Designing a minibinder against a bacterial flavin reductase

The chemical problem at this site is that charged, polar and greasy surfaces sit side by side. Arginines on the target's helices and loops need polar partners, exposed strand backbone needs hydrogen bonds, and nonpolar patches need covering. The target is a bacterial flavin reductase, and the binder is an 86-residue helical miniprotein. All structures and binding outcomes here are computed predictions, not measurements.

Target sequence: MEIDERTYRNTIGLFATGVTVVSAAAGGTIHGMTANSVTSVSLNPLLLLICVDRRANMAGAITEAGRFAVSILRDDQEPVSRRFAGQRGPSVTPAFVPLGSTQRLEDCMAALACVTEQVIDGGDHIILLARVEALWASEEAGDPLLYFAGQYRRIAPML

Starting binder: MVIESEAENQLEFLEMIAYFMERDKDADPDVVARFKAALEQFQKDIDSGASDEVLEADYDRLEEIFEENFPGTSLEEYAHRKYHLR

This is the structural model for those sequences.
């Protein structure tokens, strides 16, 4: 197997993930970006990391804000994912509400409010290592939106 | 506080498409140049507060130019092949 960008993406895309919206407030605007590069890092202290493309508008906004929320999407929220990925889809007007010192999606499966501890060079991305300051989970969580092999997927029904 | 507009998200997405097209050996440089010019017009229309109808037409034009080089492939499919979900 030759190692190039296409082969790398095709290979790593077999690692199924959930889908999130990362949000940060800067300049009087709430910026949102669809992301699946979210990793739990530590339980003591509570840390996670996210990766943000240096070219994305979010890279500047999130660095300025110094904090962000991660909102985990349900399997019926593909339109929300498309909206914050800049992809065409059914029109949606999502709302944001406070969580700790951040803003989460009002409607989502669960969310984490994060304060950036360190920004690390990740090549064409920045890695934000962050302390979790607040958590929220919907009482009606449902099933998560999944991403696998470049496609949105759902958890199969139980037999 | 206001939420970043749908058109601004679309612009960012299309800018990344252009970035990948410039580096794609299967992309015709003349088509890439036309795509980038149409993208500049989309930016101008966003900045001037153009109607949803105008912005929709701008997006359609960008899709048409893209499909001249990559028929049968949507912008979304191309993006999935070129980079992971952010």
């Amino acid at each position: 197997m030759e190692i190039d960008e296409r082969t790398y993406r095709n290979t790593i895309g077999l690692f199924a993930t959930g889908v999130t919206v990362v949000s940060a407030a800067a300049g009087g605007t709430i910026h949102g970006m669809t992301a699946n590069s979210v990793t739990s890092v530590s339980l003591n202290p509570l840390l996670l990391l996210i990766c943000v493309d240096r070219r994305a508008n979010m890279a500047g906004a999130i660095t300025e804000a110094g904090r962000f929320a991660v909102s985990i999407l349900r399997d019926d929220q593909e339109p929300v994912s498309r909206r914050f990925a800049g992809q065409r889809g059914p029109s949606v007007t999502p709302a944001f509400v406070p969580l700790g010192s951040t803003q989460r999606l009002e409607d989502c499966m669960a969310a984490l409010a994060c304060v950036t501890e360190q920004v690390i060079d990740g090549g064409d991305h920045i890695i934000l290592l962050a302390r979790v300051e607040a958590l929220w989970a919907s009482e009606e969580a449902g099933d998560p939106l999944l991403y696998f092999a470049g496609q949105y997927r759902r958890i199969a029904p139980m037999l | 506080m206001v939420i970043e507009s749908e058109a601004e998200n679309q612009l960012e997405f299309l800018e990344m498409i252009a970035y990948f097209m410039e580096r794609d050996k299967d992309a015709d440089p003349d088509v890439v140049a036309r795509f980038k010019a149409a993208l500049e017009q989309f930016q101008k229309d966003i900045d001037s507060g153009a109607s949803d109808e105008v912005l929709e037409a701008d997006y359609d034009r960008l899709e048409e130019i893209f499909e001249e080089n990559f028929p049968g492939t949507s912008l979304e499919e191309y993006a999935h092949r070129k980079y992971h979900l952010r």

In the starting model, the binder's N-terminal loop runs along the target's strand at Ile30, and its first helix lies by target Asn57 and Arg83. Binder Asp60 and Glu63 pair with target Arg88, Glu76 pairs with target Arg82, and the C-terminal tail reaches target Asn36 and Tyr147. Mutations always refer to the binder, and each mutant is built on and compared with the incumbent, the best design so far.

1. The modeled complex suggests that Glu4Phe + Gln10Phe + Arg81Gln greatly loosens binding. Binder Glu4 hydrogen-bonds to target Ile30, His31 and Arg83, Gln10 rests on target Gly86, and Arg81 only grazes target Arg9. The mutant has no reliable bound structure. Two new rings may crowd the interface, but no single mutation can be blamed.

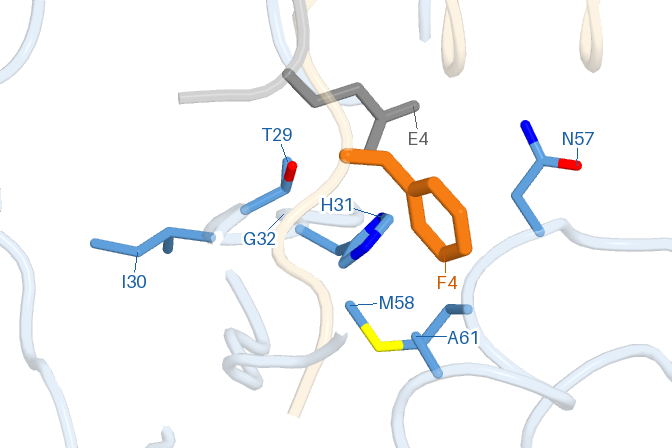
Glu4Phe overlaid on the earlier pose near target Ile30, His31 and Asn57, with the old side chain gray, the new one orange and target residues blue. The close-ups each come from a single predicted structure, whose polar contacts are dashed; the text goes by what most predictions agree on, which may be fewer bonds.

2. For Glu12Thr + Lys82Arg, the predicted verdict is a large loss. Binder Glu12 lies against target Ala56 and Asn57, bonding to the latter's backbone, while the backbone of Lys82 bonds to target Arg9. The model cannot place the mutant with confidence. Short, branched threonine may fail to replace the carboxylate, though Lys82Arg could also contribute.

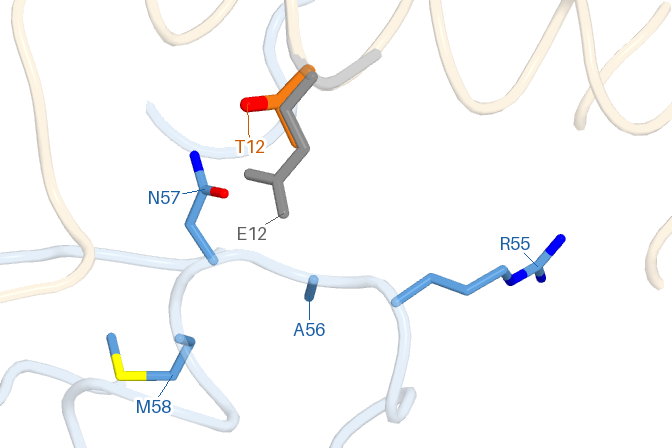
Glu12Thr overlaid on the earlier pose beside target Arg55, Ala56 and Asn57.

3. Met16Arg is predicted to improve binding. The methionine in the first helix only brushes target Asp53 and Arg55, whereas arginine packs against Asp53 and forms a salt bridge with it. Giving that acid a partner plausibly explains the gain, although binder Asn9 also moves its backbone-directed hydrogen bond from target Arg83 to Gly32. This mutant becomes the incumbent.

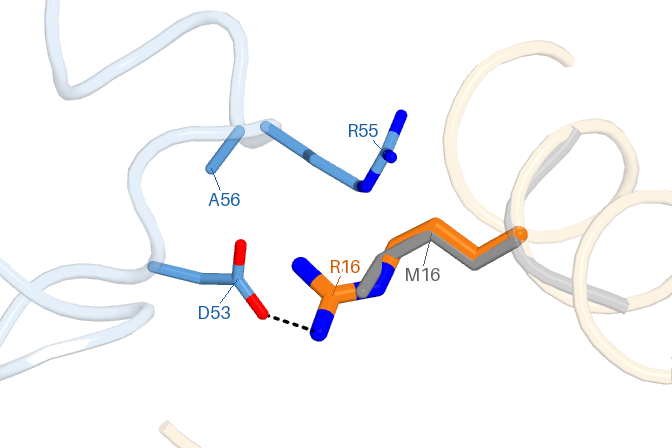
Met16Arg with target Asp53, Arg55 and Ala56.

4. When Met1Gln + Leu85Gly is applied, binding should weaken sharply. Binder Met1 covers target Ala25, Gly28, Ile30 and Gln103, and Leu85 sits against target Thr34, Asn36 and Tyr147. No dependable pose emerges for the mutant. Stripping nonpolar packing from both ends of the chain is a likely cause, with each end's share unknown.

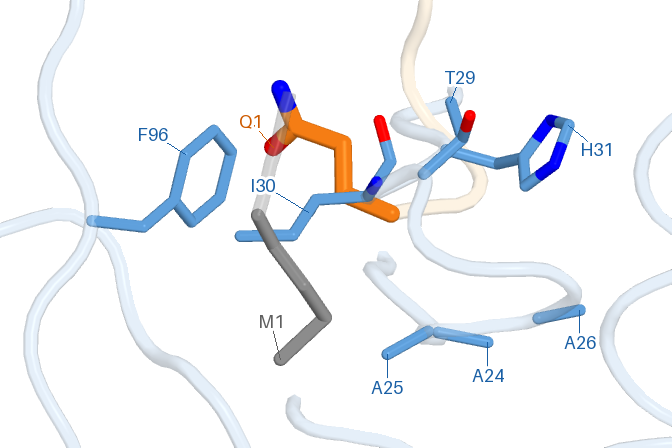
Met1Gln overlaid on the earlier pose near target Ala25, Thr29 and Ile30.

5. As for Ile3Tyr + Glu63Arg + Leu85Met, predicted binding goes down. Tyr3 extends the isoleucine's contact with target Phe96 to Ile30 and Ala95, and Met85 keeps the leucine's neighbors while adding target Ala35. However, Arg63 gives up the salt bridge to target Arg88, and binder Glu76 loses its bridge to target Arg82. The charge reversal is a reasonable suspect, but it is not tested alone.

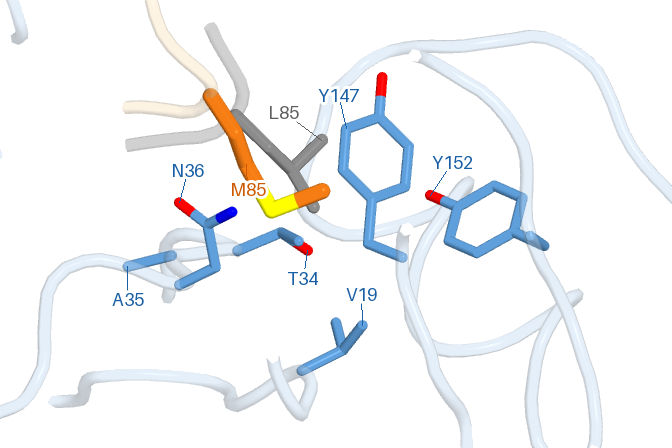
Leu85Met among target Val19, Thr34, Ala35, Asn36 and Tyr147.

6. With Asn9Gln, the binder is expected to bind far less tightly. Asn9, in the first helix, hydrogen-bonds to target Arg83 and the backbone of target Gly32. Glutamine offers the same amide with one more methylene, yet yields no trustworthy complex. The extra reach may be awkward in this particular design, but there are no new contacts to confirm that.

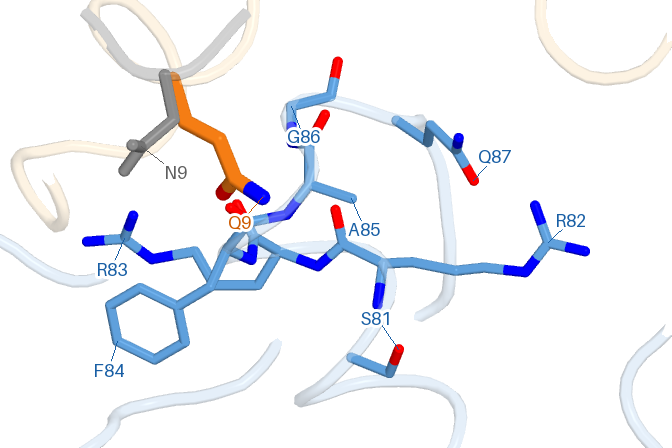
Asn9Gln overlaid on the earlier pose near target Arg83, Phe84 and Gly86.

7. The modeled complex suggests that Leu85Tyr + Arg86Ile tightens binding. The two tail positions effectively trade places. Ile86 takes over the leucine's patch at target Thr34, Asn36 and Tyr147 and adds Val19, while Tyr85 takes the arginine's spot at target Ser37 and His125 and adds Cys51. Binder Tyr83 gains hydrogen bonds to target Asp53 and His125, although the Arg16 salt bridge disappears. Uncharged, bulky side chains seem to suit this partly nonpolar surface, and the pair is carried forward in the new incumbent.

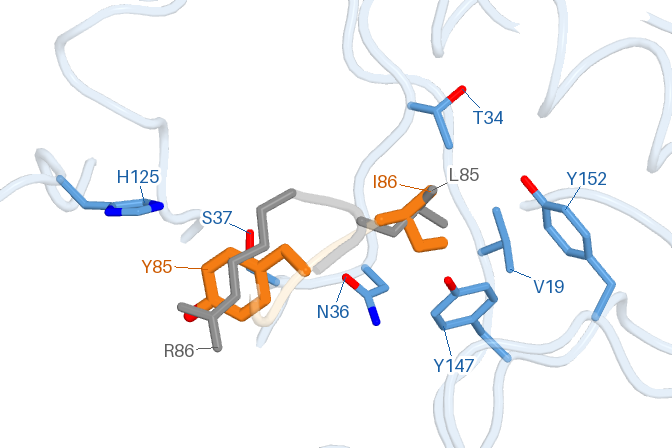
Leu85Tyr + Arg86Ile, with the old binder overlaid on the new pose, near target Val19, Thr34, Ser37, His125 and Tyr147.

8. For Lys82Met, the predicted verdict is neutral. Both side chains, in the binder's last helix, make only glancing contact with target Arg9, so the charge appears to matter little. A new hydrogen bond from binder His80 to the backbone of target Ala149 brings no evident benefit. The incumbent stays.

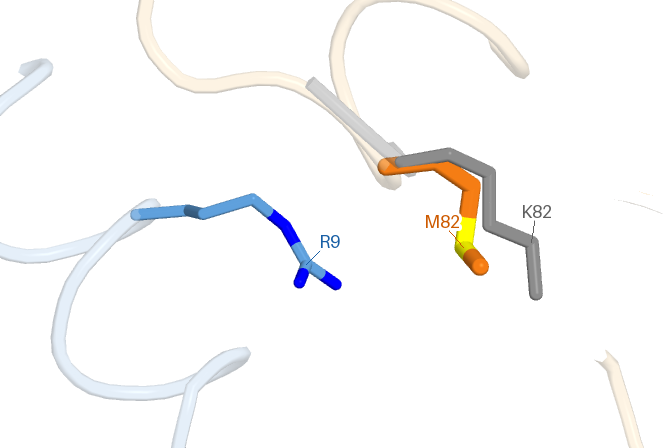
Lys82Met beside target Arg9.

9. Asn9Gln + Arg23Lys + Leu39Ala has essentially no effect on predicted binding. Gln9 keeps the bonds to target Gly32 and Arg83 and adds packing and a hydrogen bond at target Phe84. Lys23 just grazes target Glu5, and position 39 stays off the interface. The contrast with mutant 6 suggests that tolerance of glutamine depends on the rest of the binder, which now includes a different tail. The mutations are not kept.

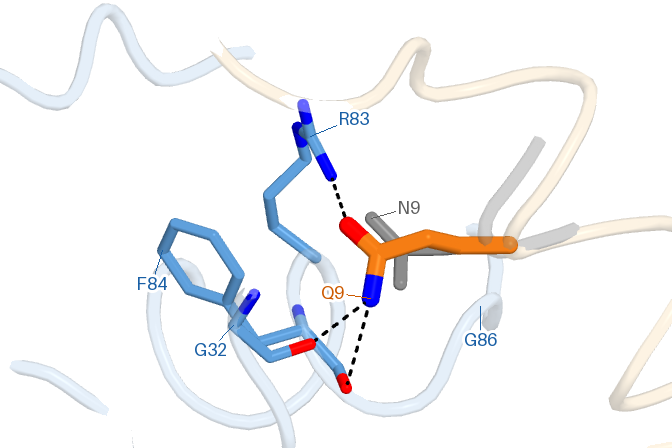
Asn9Gln with target Gly32, Arg83, Phe84 and Gly86.

10. When Val2Lys is applied, binding should persist about unchanged. Either residue pairs with target Gly28 and Ile30 through backbone hydrogen bonds, which probably explains the tolerance. Lysine adds some packing on target Thr29, without displacing the incumbent.

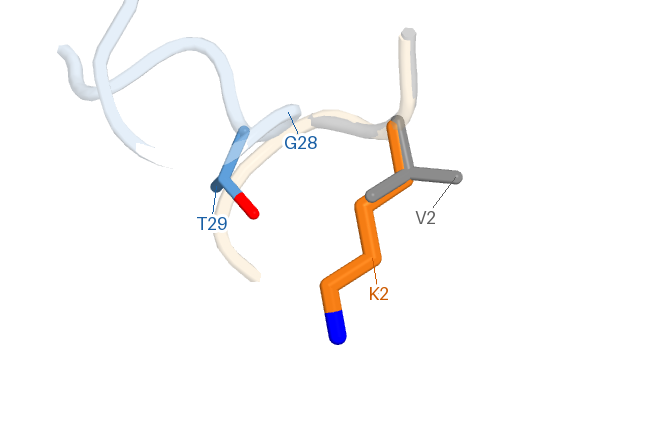
Val2Lys beside target Gly28 and Thr29.

11. As for Val2Lys + Asn9Gln, predicted binding stays put. Lys2 again preserves the backbone pairing. Gln9 holds on to target Gly32 and packs on Phe84 but drops the bond to Arg83. Glutamine is thus tolerated in this incumbent without the mutations at 23 and 39, but offers no reason to switch.

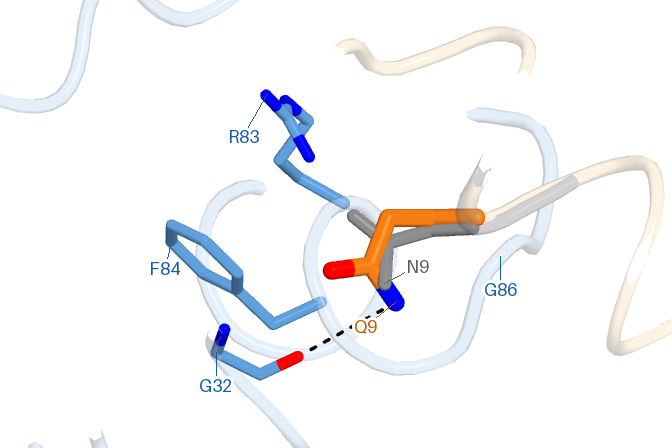
Asn9Gln, in the mutant that also carries Val2Lys, near target Gly32, Arg83 and Phe84.

12. With Glu6Ala + Glu12Asp, the binder is expected to bind about as tightly. Ala6 still touches target Arg83. Asp12 keeps the packing on target Ala56 and Asn57 and the bond to the Asn57 backbone, but loses a second bond to that residue. Binder Tyr83 also lets go of target Asp53 and His125, while small gains appear near target His31, Arg83 and Phe84. These may offset each other, and the incumbent stands.

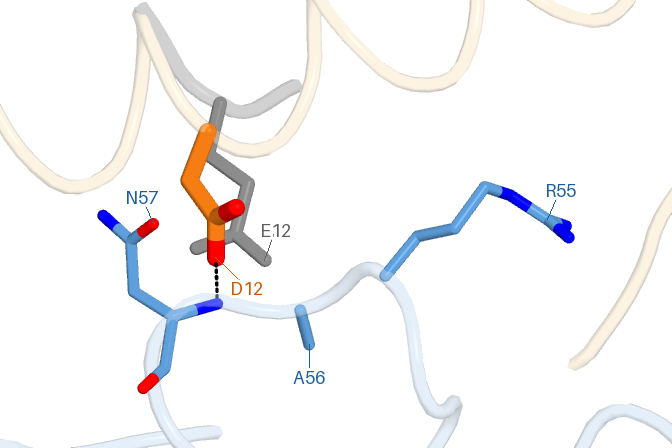
Glu12Asp beside target Arg55, Ala56 and Asn57.

13. The modeled complex suggests that Ile3Trp greatly loosens binding. Isoleucine packs on target Phe96, and tryptophan touches both Phe96 and Ile30. Meanwhile binder Glu4 loses its bond to target Gly32, Met1 leaves target Gln103, and His80 leaves target Gly150. The bulky indole may disturb how the N-terminal loop sits, though these modest shifts hardly explain so large a drop.

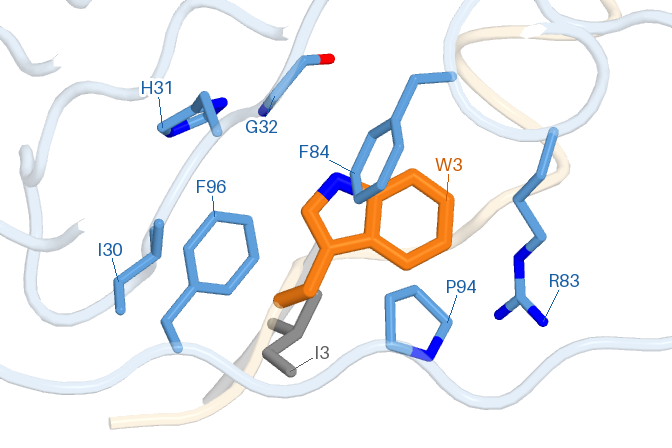
Ile3Trp among target Ile30, Arg83, Pro94 and Phe96.

14. For Glu6Ala alone, the predicted verdict is neutral. Glutamate and alanine both simply pack on target Arg83. The acid forms no salt bridge in the incumbent, which may be why it is dispensable. The mutation is not retained.

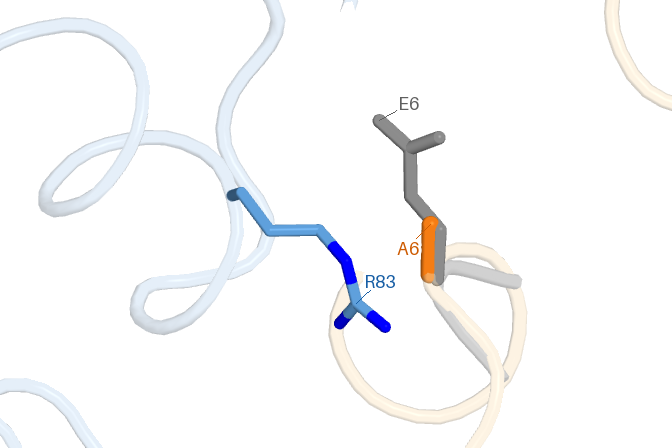
Glu6Ala beside target Arg83.

15. Ile3Tyr + Lys82Pro is predicted to weaken binding. Tyr3 again spreads across target Ile30, Ala95 and Phe96, bonding to the Phe96 backbone. Pro82 packs on target Tyr147, where lysine only skimmed target Arg9. The whole pose shifts, and binder His80 and Arg81 lose their holds on target Gly150 and Arg9. Proline may distort the helix end, but every mutant with an aromatic at position 3 has also fared worse, so either could be responsible.

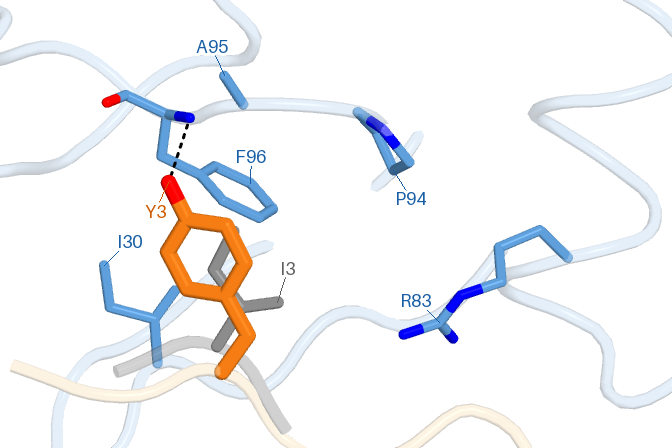
Ile3Tyr near target Ile30, Ala95 and Phe96.

16. When Glu12Asp is applied alone, binding should remain much the same. The shorter acid still packs on target Ala56 and Asn57 and bonds to the Asn57 backbone, while the second bond to Asn57 goes. Either carboxylate seems adequate here, so the incumbent is unchanged.

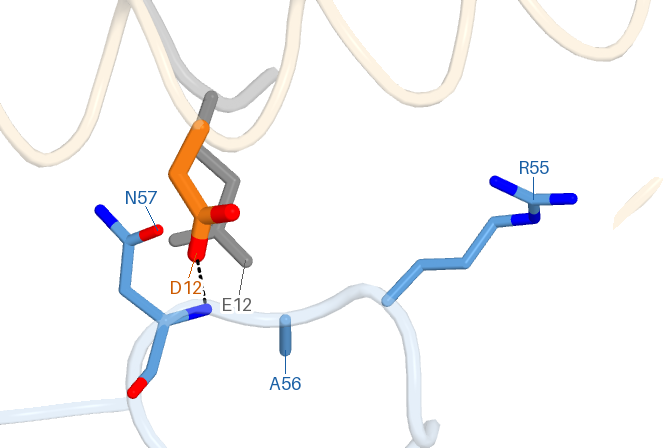
Glu12Asp on its own, with target Arg55, Ala56 and Asn57.

17. As for Glu4Val + Glu12Asp + His80Ala, predicted binding goes up. Val4 keeps the backbone bonds to target Ile30 and Arg83 and the packing on His31, losing only the bond to Gly32. Asp12 now makes both bonds to target Asn57. Ala80 still packs on target Gly150 without the histidine's hydrogen bond, and binder Asn9 gains packing on target Phe84. The contacts do not clearly explain the gain, though valine's preference for extended backbone could help. Since Glu12Asp alone is neutral, the other two mutations or the combination probably matter. All three enter the new incumbent.

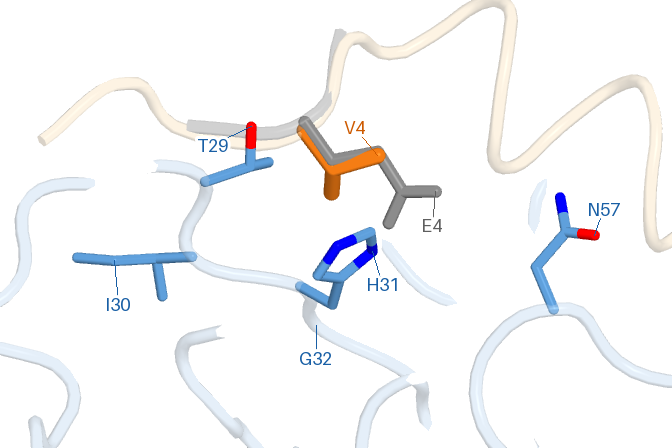
Glu4Val beside target Thr29, Ile30, His31 and Gly32.

The best design overall is mutant 17, which differs from the start by Glu4Val + Glu12Asp + Met16Arg + His80Ala + Leu85Tyr + Arg86Ile. It is predicted to bind far better than the starting binder, and its interface is modeled with confidence.

Final binder: MVIVSEAENQLDFLERIAYFMERDKDADPDVVARFKAALEQFQKDIDSGASDEVLEADYDRLEEIFEENFPGTSLEEYAARKYHYI

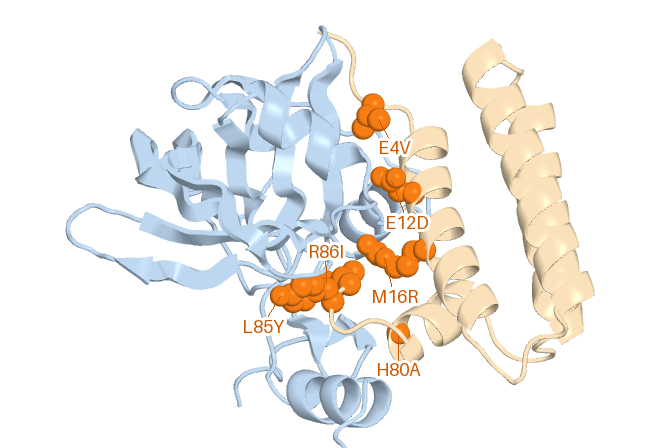
The whole final complex, with the target pale blue, the binder pale orange and side chains that differ from the start as orange spheres.

So what does this target want? The predictions favor a binder anchored at both ends. At the N-terminus, positions 2 and 4 pair with the target backbone around Ile30, with valine suitable at both, while Met1 and Ile3 supply nonpolar packing. At the C-terminus, they favor Tyr85 against target Ser37, Cys51 and His125, together with Ile86 against target Val19, Thr34 and Tyr147.

Between those anchors, the models favor an amide at 9, most safely asparagine, an acid at 12 facing target Asn57, and acids at 60, 63 and 76 for target Arg88 and Arg82. Arg16 helps when introduced, although its salt bridge is absent from the final model. Positions 2 and 6 tolerate substitution, and alanine suffices at 80.

The clearest thing to avoid is a large aromatic at position 3, where extra contacts come with weaker predicted binding. Phenylalanine at 4 and 10, threonine at 12, arginine at 63, arginine or proline at 82, and loss of the nonpolar side chains at 1 and 85 also look risky, though each is seen only alongside other mutations.